Scientist: The target is a bacterial DUF5683 domain-containing protein: MLIIFLSLDTLNYKSPKKSVLLSTLIPGGGQFYNEKMLKGFIISSIDISSFSLFLYNTYKYNTTKQENYYWSSISYFIAFFAIKMFSIVDAYIDSKMINAKRSKEKIEKNIKETIY

The starting binder is: DIIKIIKKIIKHFRKFLIIFIIQLIKKIKELEELEEFDKKAQKKIKKFYKKAKKANNKDDKKKIKKKAEELQEELKELREIIKEIRPALLILL

Computed backbone of the complex, before any changes:
């Protein structure tokens, strides 16, 4: 049921709101919704690795109090935030681009039919 | 210390940076193609209005004019989408 619903969205138009929401909640989610599979994989890998390294360095700082873990924790959190924001905006633009290309195709078809 | 943070962030993103730049360039190119299509479509719609003006038959004139109006409305929808893409693309820059 959910898989069929997502497939229907990919056949016609993409919801920019769904793309943004999916990228926010799921690493690379909006890219996968927009059928940008390679980009989705790359983004999800960076998202997951950034957050995991943030958590790891936070834990090590709390247990060892070594300052290098503190700076590493900050660095990976900034990286996580950066890739998350990029992913959200990228997913929004890609959804709009897909919808714009669909609109262009409709116009082209109507122009050709008029000329016949 | 700020330098250390920047170095670690750059190292983390380093091998994917060129892919992000290529994606940005691709989005800009696609936007330019949509804007060019908008100009070409508007010219074609103007030609349909001229053709309707020259039509001898009242029914043919009305039919051609109706088609031109439909195309104008569809082009308006495309223009609205293009307007929304521009600010979002600037955020990535």
């Amino acid at each position: 049921m959910l898989i069929i619903f997502l497939s229907l969205d990919t056949l016609n138009y993409k919801s920019p709101k769904k793309s943004v929401l999916l990228s926010t909640l799921i690493p690379g989610g909006g890219q996968f919704y927009n059928e940008k599979m390679l980009k989705g994989f790359i983004i999800s890998s960076i998202d997951i690795s950034s957050f995991s390294l943030f958590l790891y360095n936070t834990y090590k700082y709390n247990t060892t109090k070594q300052e290098n873990y503190y700076w590493s924790s900050i660095s990976y959190f900034i990286a996580f935030f950066a890739i998350k924001m990029f992913s959200i905006v990228d997913a929004y633009i890609d959804s709009k681009m897909i919808n714009a290309k669909r609109s262009k195709e409709k116009i082209e078809k109507n122009i050709k039919e008029t000329i016949y | 210390d700020i330098i250390k943070i920047i170095k670690k962030i750059i190292k983390h993103f380093r091998k994917f940076l060129i892919i992000f730049i290529i994606q940005l360039i691709k989005k800009i190119k696609e936007l330019e193609e949509l804007e060019e299509f908008d100009k070409k479509a508007q010219k074609k719609i103007k030609k349909f209005y001229k053709k309707a003006k020259k039509a001898n038959n009242k029914d043919d004139k009305k039919k051609i004019k109706k088609k031109a109006e439909e195309l104008q409305e569809e082009l308006k929808e495309l223009r609205e989408i293009i307007k929304e893409i521009r600010p979002a693309l600037l955020i990535l820059l």

Colleague: All structures and binding effects here are a model's predictions, not measurements.

Scientist: The first trial swaps binder phenylalanine 13 to tyrosine, leucine 34 to isoleucine and leucine 78 to isoleucine. Phe13 contacts target Ile46, Ala79 and Ile83; both leucines contact target Ala100. Is this a predicted downgrade?

Colleague: Yes, a downgrade. Tyr13 hydrogen-bonds to target Ser49 but leaves Ala79 and Ile83, and both isoleucines loosen their hold on Ala100. Lost nonpolar packing probably outweighs the bond.

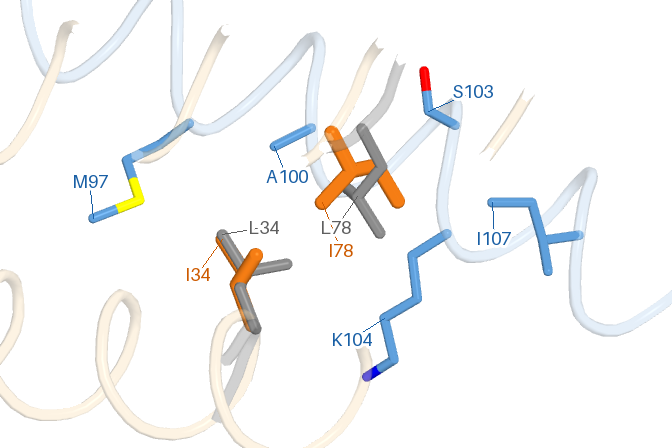
Leucines 34 and 78 to isoleucine near target Ala100 and Ile107, with old side chains gray, new ones orange and target residues blue. Dashes in these pictures mark polar contacts in a single prediction; a bond that most other predictions lack is treated as absent in the text.

Scientist: Next come lysine 8 to arginine, phenylalanine 16 to leucine and glutamate 74 to aspartate. They hold target Ser72 and Ser75, Ile42 and Ile46, and Lys106, Ile107 and Asn110, respectively. True or false: predicted binding strengthens.

Colleague: False; it weakens. Asp74 adds a salt bridge to target Lys106, but Arg8 loses both serines and the smaller Leu16 loses Ile42, perhaps costing more.

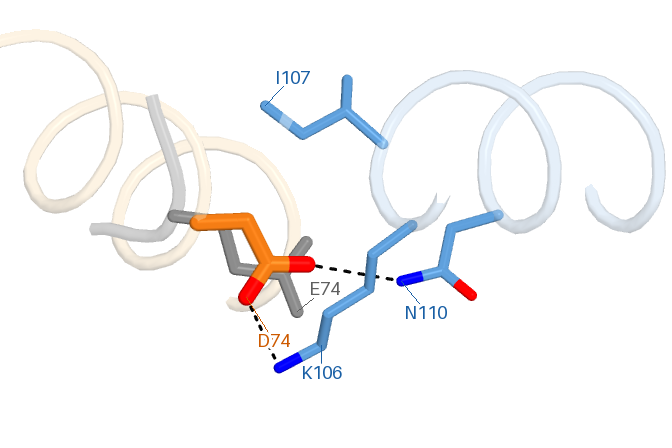
Glutamate 74 to aspartate beside target Lys106, Ile107 and Asn110.

Scientist: Take lysine 8 to proline, histidine 12 to methionine and phenylalanine 48 to isoleucine. Lys8 holds those serines, His12 target Ser49, Ser50 and Tyr76, and Phe48 target Thr114 and Ile115. Likely harmful?

Colleague: No, likely neutral. Pro8 loses contact, Met12 keeps only Tyr76 and Ile48 keeps both partners. The lost serine hydrogen bonds seem dispensable.

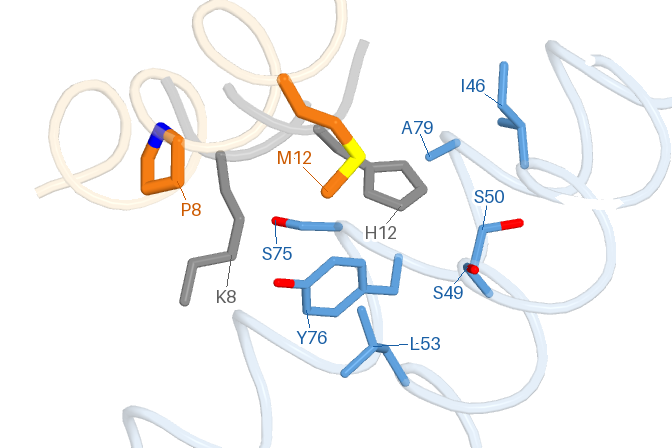
Histidine 12 to methionine and lysine 8 to proline near target Ser50, Ser75 and Tyr76.

Scientist: Are phenylalanine 37 to leucine, isoleucine 81 to leucine and leucine 92 to isoleucine a predicted downgrade? Their target partners are Lys104, Ile107 and Glu108; Lys96, Asn99 and Ala100; and Phe86, Val89 and Ile93, respectively.

Colleague: Yes. Those contacts persist except Lys96, but binder Leu75 slips off target Ile107. The altered shapes may disturb nearby packing.

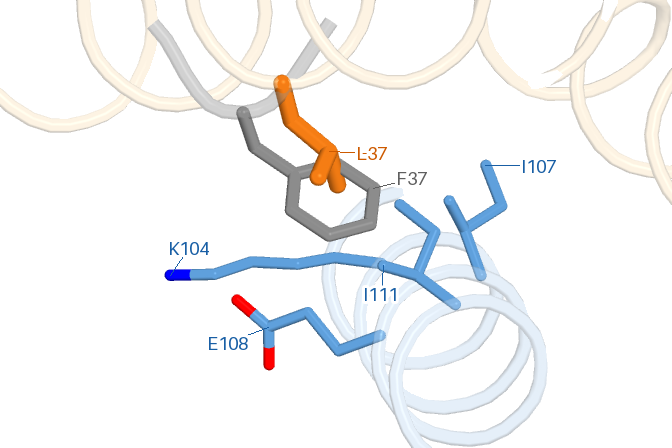
Phenylalanine 37 to leucine beside target Lys104, Ile107 and Glu108.

Scientist: Consider isoleucine 5 to arginine, isoleucine 19 to alanine and glutamate 30 to phenylalanine. Ile5 touches target Trp71, Ile19 grazes target Ile42, and Glu30 salt-bridges target Lys101. True or false: predicted binding improves.

Colleague: False; it is essentially unchanged. Arg5 and Ala19 make no lasting contact. Phe30 lies against target Met97 and Lys101, possibly offsetting the lost bridge.

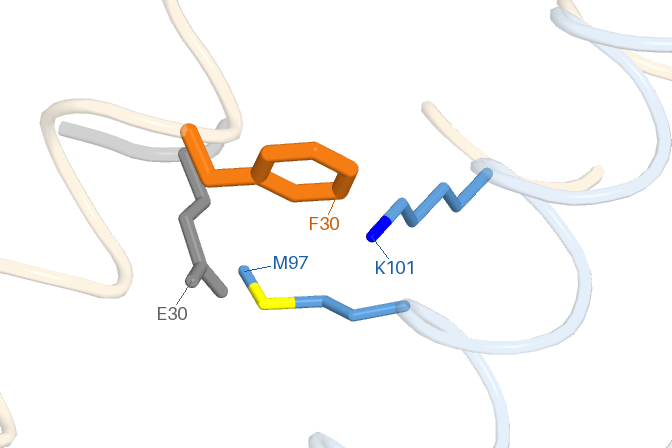
Glutamate 30 to phenylalanine beside target Met97 and Lys101.

Scientist: Are histidine 12 to leucine, phenylalanine 13 to isoleucine and leucine 92 to tryptophan likely harmful? The first two cover the target patch around Ser50 and Ala79; Leu92 meets target Phe86.

Colleague: Yes, likely harmful. Trp92 also reaches target Asp90, but Leu12 only grazes Ala79 and Ile13 disengages. Uncovering that patch may be the cost.

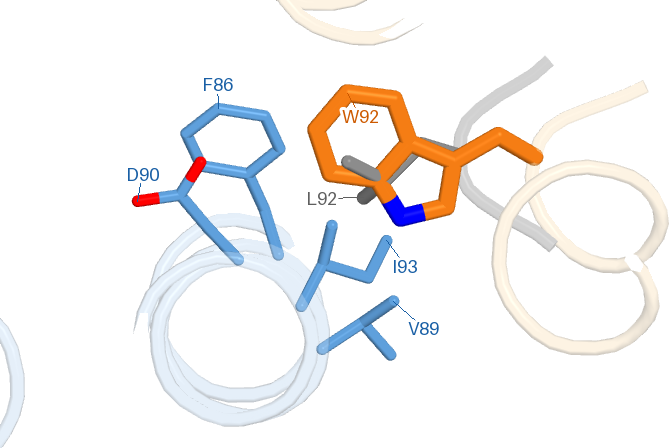
Leucine 92 to tryptophan beside target Phe86, Val89, Asp90 and Ile93.

Scientist: Now phenylalanine 13 to isoleucine joins lysine 47 to glutamine and isoleucine 81 to methionine. Phe13 covers target Ile83, Lys47 has no partner, and Ile81 touches target Lys96. A predicted downgrade?

Colleague: Yes. Gln47 stays free, and Met81 trades Lys96 for target Ser103. Ile13 again disengages and binder Phe20 leaves Ile83, suggesting the ring supports neighboring packing.

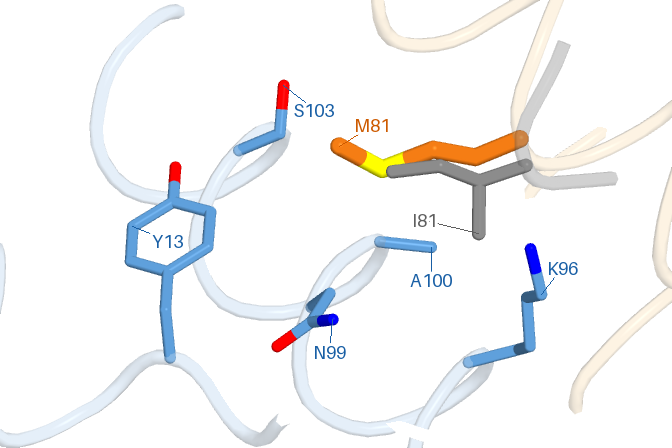
Isoleucine 81 to methionine near target Lys96, Asn99, Ala100 and Ser103.

Scientist: Try lysine 8 to proline, lysine 27 to asparagine and phenylalanine 48 to isoleucine. Lys8 holds target Ser72, and Phe48 target Thr114 and Ile115. Lys27 salt-bridges target Asp90 and Asp94, near target Lys39. True or false: predicted binding strengthens.

Colleague: True, and this becomes the parent sequence. Pro8 touches target Ser75, Ile48 keeps its partners, and Asn27 brushes target Ile93 and Met97. The other two swaps appeared in a neutral trial, which hints at Asn27 without isolating it. Relieving repulsion from Lys39 may outweigh the lost bridges.

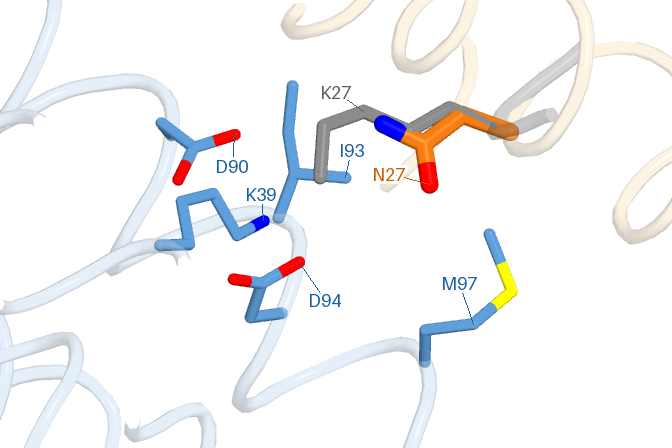
Lysine 27 to asparagine near target Lys39, Asp90 and Asp94.

Scientist: On that parent sequence, are histidine 12 to valine, leucine 89 to phenylalanine and isoleucine 91 to glutamate likely harmful? They touch target Ser50, Ile93 and Val89, respectively.

Colleague: Yes, likely harmful. Phe89 keeps Ile93, but Val12 and Glu91 lose contact. Valine may be too short, and a charge probably suits nonpolar Val89 poorly.

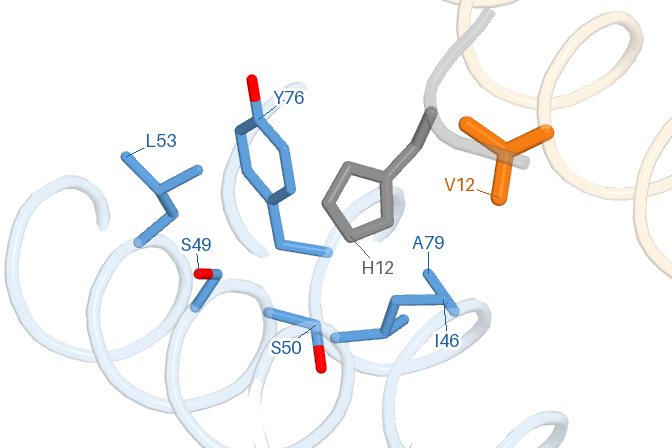
Histidine 12 to valine near target Ser49, Ser50 and Tyr76.

Scientist: What about isoleucine 5 to histidine, histidine 12 to methionine and lysine 51 to methionine? Ile5 touches target Trp71, His12 bonds to target Ser50, and Lys51 skims target Thr114 and Ile115. A predicted downgrade?

Colleague: No, essentially a lateral move. His5 hydrogen-bonds to target Ser72, and Met51 stays peripheral. Met12 reaches target Ile46 and Tyr76, so its length may compensate for the lost bond.

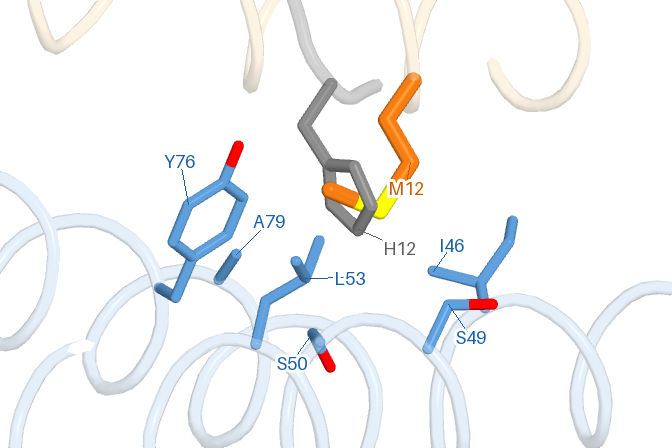
Histidine 12 to methionine near target Ile46, Ser50 and Tyr76.

Scientist: Next are isoleucine 9 to phenylalanine, histidine 12 to glutamate and leucine 71 to alanine. They contact target Ser75 and Ile78, Ser50 and Tyr76, and Asn110 and Ile111, respectively. True or false: predicted binding improves.

Colleague: False; it weakens. Phe9 shifts to target Ala79, Glu12 hardly engages, and little Ala71 loses Ile111. Packing thins at both ends of the interface, a plausible cause.

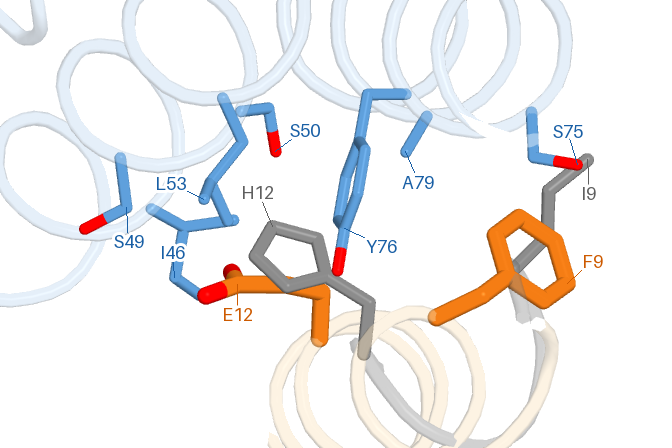
Histidine 12 to glutamate and isoleucine 9 to phenylalanine near target Ser50, Ser75 and Ala79.

Scientist: Are asparagine 27 to leucine, phenylalanine 37 to serine and leucine 75 to valine likely harmful? Asn27 brushes target Ile93, while Phe37 and Leu75 share target Ile107.

Colleague: Yes, likely harmful. Leu27 settles on Ile93 and Val75 keeps Ile107, but Ser37 retains only target Lys104. Serine presumably cannot fill the ring's space.

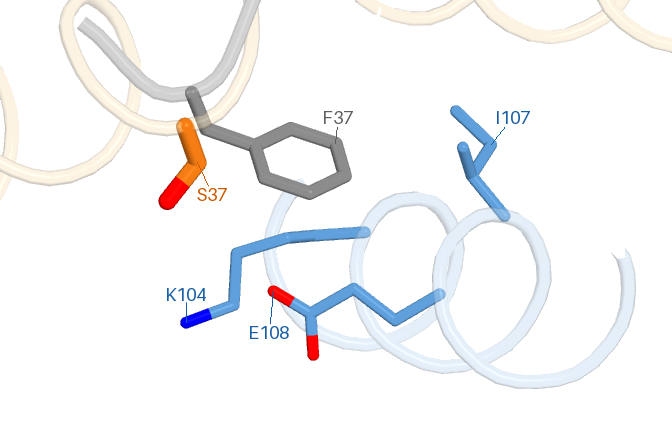
Phenylalanine 37 to serine near target Lys104, Ile107 and Glu108.

Scientist: Take lysine 4 to tyrosine, leucine 34 to phenylalanine and phenylalanine 37 to methionine. Lys4 touches target Trp71, Leu34 target Ala100 and Lys104, and Phe37 target Lys104, Ile107 and Glu108. A predicted downgrade?

Colleague: Yes. Tyr4 leaves Trp71 and Met37 loses Glu108. Phe34 spreads onto target Met97 and Lys101, perhaps displacing binder Glu30, whose packing against Lys101 disappears.

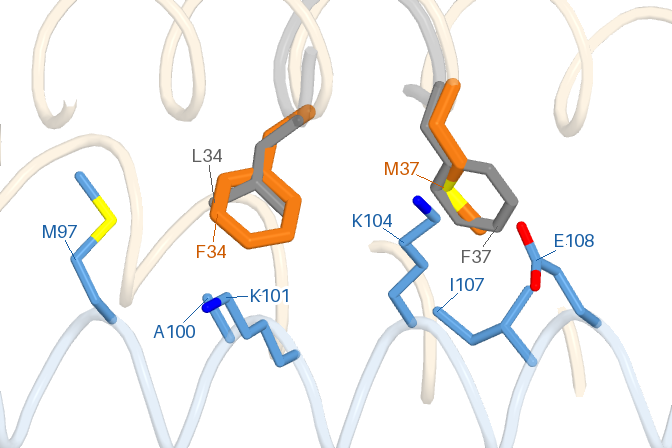
Leucine 34 to phenylalanine and phenylalanine 37 to methionine along target Met97 to Glu108.

Scientist: Consider phenylalanine 37 to tryptophan, lysine 51 to histidine and alanine 88 to methionine. Phe37 has those same partners, Lys51 skims target Thr114, and Ala88 meets target Tyr92 and Ile93. True or false: predicted binding strengthens.

Colleague: False; it weakens. Trp37 hydrogen-bonds to Glu108, His51 disengages and Met88 keeps its partners. Binder Leu34, Leu75 and Leu78 all lose contacts, so added bulk may push them away.

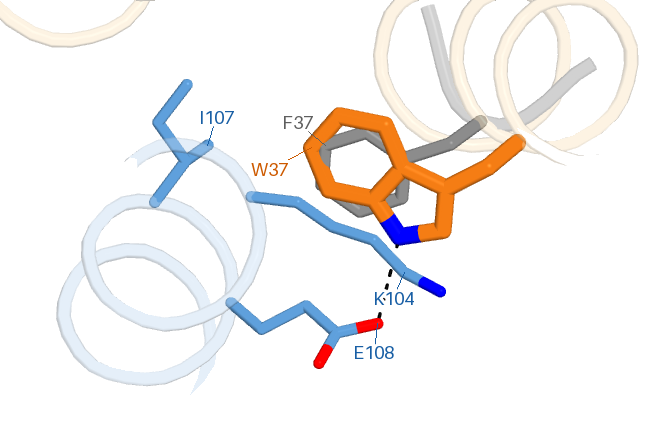
Phenylalanine 37 to tryptophan beside target Lys104, Ile107 and Glu108.

Scientist: Are phenylalanine 16 to tryptophan, phenylalanine 37 to methionine and isoleucine 81 to leucine likely harmful? Their target partners include Ile42, Ile107 and Lys96, respectively.

Colleague: Yes, likely harmful. Trp16 loses Ile42 and Leu81 loses Lys96. Met37 keeps every partner, so contacts alone don't show whether it contributes.

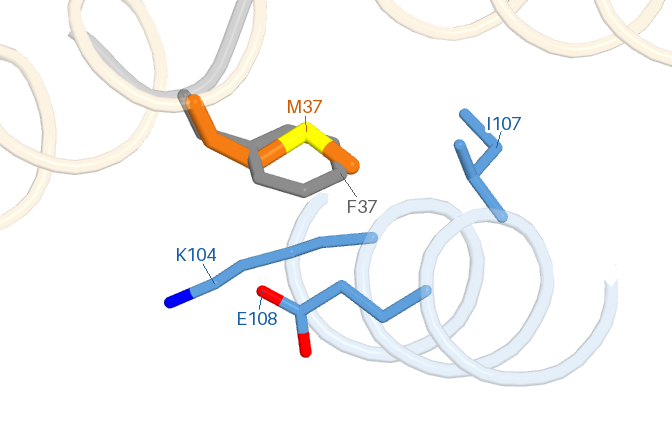
Phenylalanine 37 to methionine beside target Lys104, Ile107 and Glu108.

Scientist: Now glutamine 23 to tyrosine, glutamate 74 to glutamine and isoleucine 81 to glutamine. Gln23 touches target Lys39, Glu74 salt-bridges target Lys106, and Ile81 lies against target Lys96, Asn99 and Ala100. A predicted downgrade?

Colleague: No, an upgrade, and the new parent sequence. Tyr23 rests on target Phe86 and hydrogen-bonds to target Asp90. Gln74 loses the bridge but still bonds to target Asn110, and Gln81 bonds to Asn99. Pairing packing with hydrogen bonds probably suits this partly polar surface, though no swap is isolated.

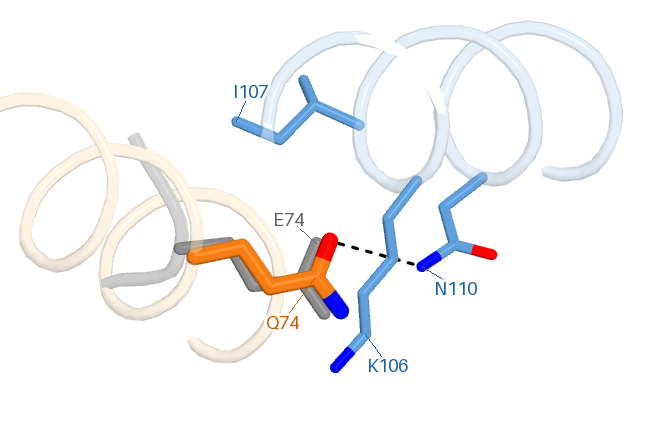
Glutamate 74 to glutamine beside target Lys106, Ile107 and Asn110.

Scientist: Try leucine 34 to asparagine, glutamine 74 to tyrosine and leucine 92 to phenylalanine. Leu34 touches target Ala100, Lys101 and Lys104, Gln74 bonds to target Asn110, and Leu92 meets target Phe86 and Val89. True or false: predicted binding improves.

Colleague: False; it is essentially unchanged. Asn34 keeps only Lys104 but hydrogen-bonds to it, Tyr74 replaces its bond with packing, and Phe92 keeps both partners. The exchanges may cancel.

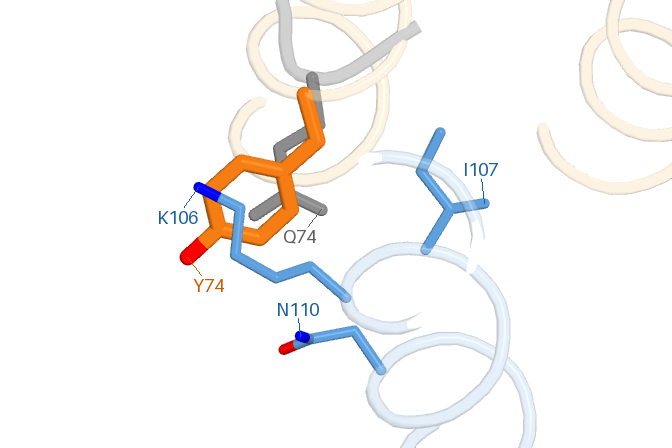
Glutamine 74 to tyrosine beside target Lys106, Ile107 and Asn110.

Scientist: Which design comes out best?

Colleague: The predictions favor the parent sequence carrying Pro8, Tyr23, Asn27, Ile48, Gln74 and Gln81: DIIKIIKPIIKHFRKFLIIFIIYLIKNIKELEELEEFDKKAQKKIKKIYKKAKKANNKDDKKKIKKKAEELQEQLKELREQIKEIRPALLILL

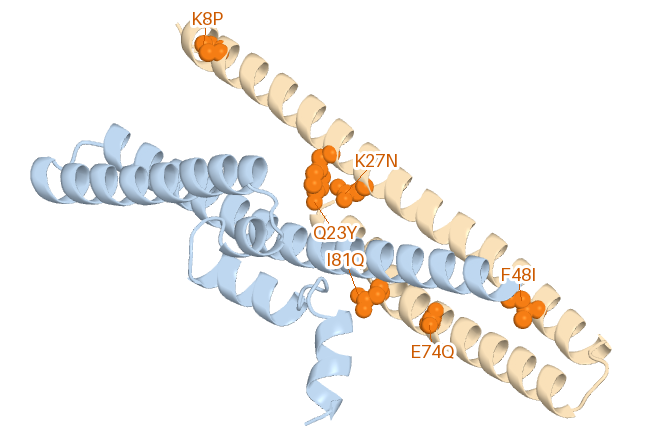
The final complex, with the target pale blue, the binder pale orange and changed side chains as orange spheres.

Scientist: What does this target want from a binder?

Colleague: The predictions favor two helices covering the target's helical surface from Phe86 to Thr114. Binder Phe37, Leu71, Leu75 and Leu78 supply nonpolar packing around target Ile107 and Ile111, while Ile85, Ala88, Leu89 and Leu92 cover target Phe86 to Met97. Polar partners suit the edges: binder Tyr23, Gln74 and Gln81 hydrogen-bond, and Glu30 and Glu84 pair with target lysines.

They disfavor replacing binder Phe13, Phe16 or Phe37, although the first two lie outside the confidently modelled final interface. Lysine at binder position 27, near target Lys39, also looks worth avoiding. Since swaps always come in groups, each preference remains an inference.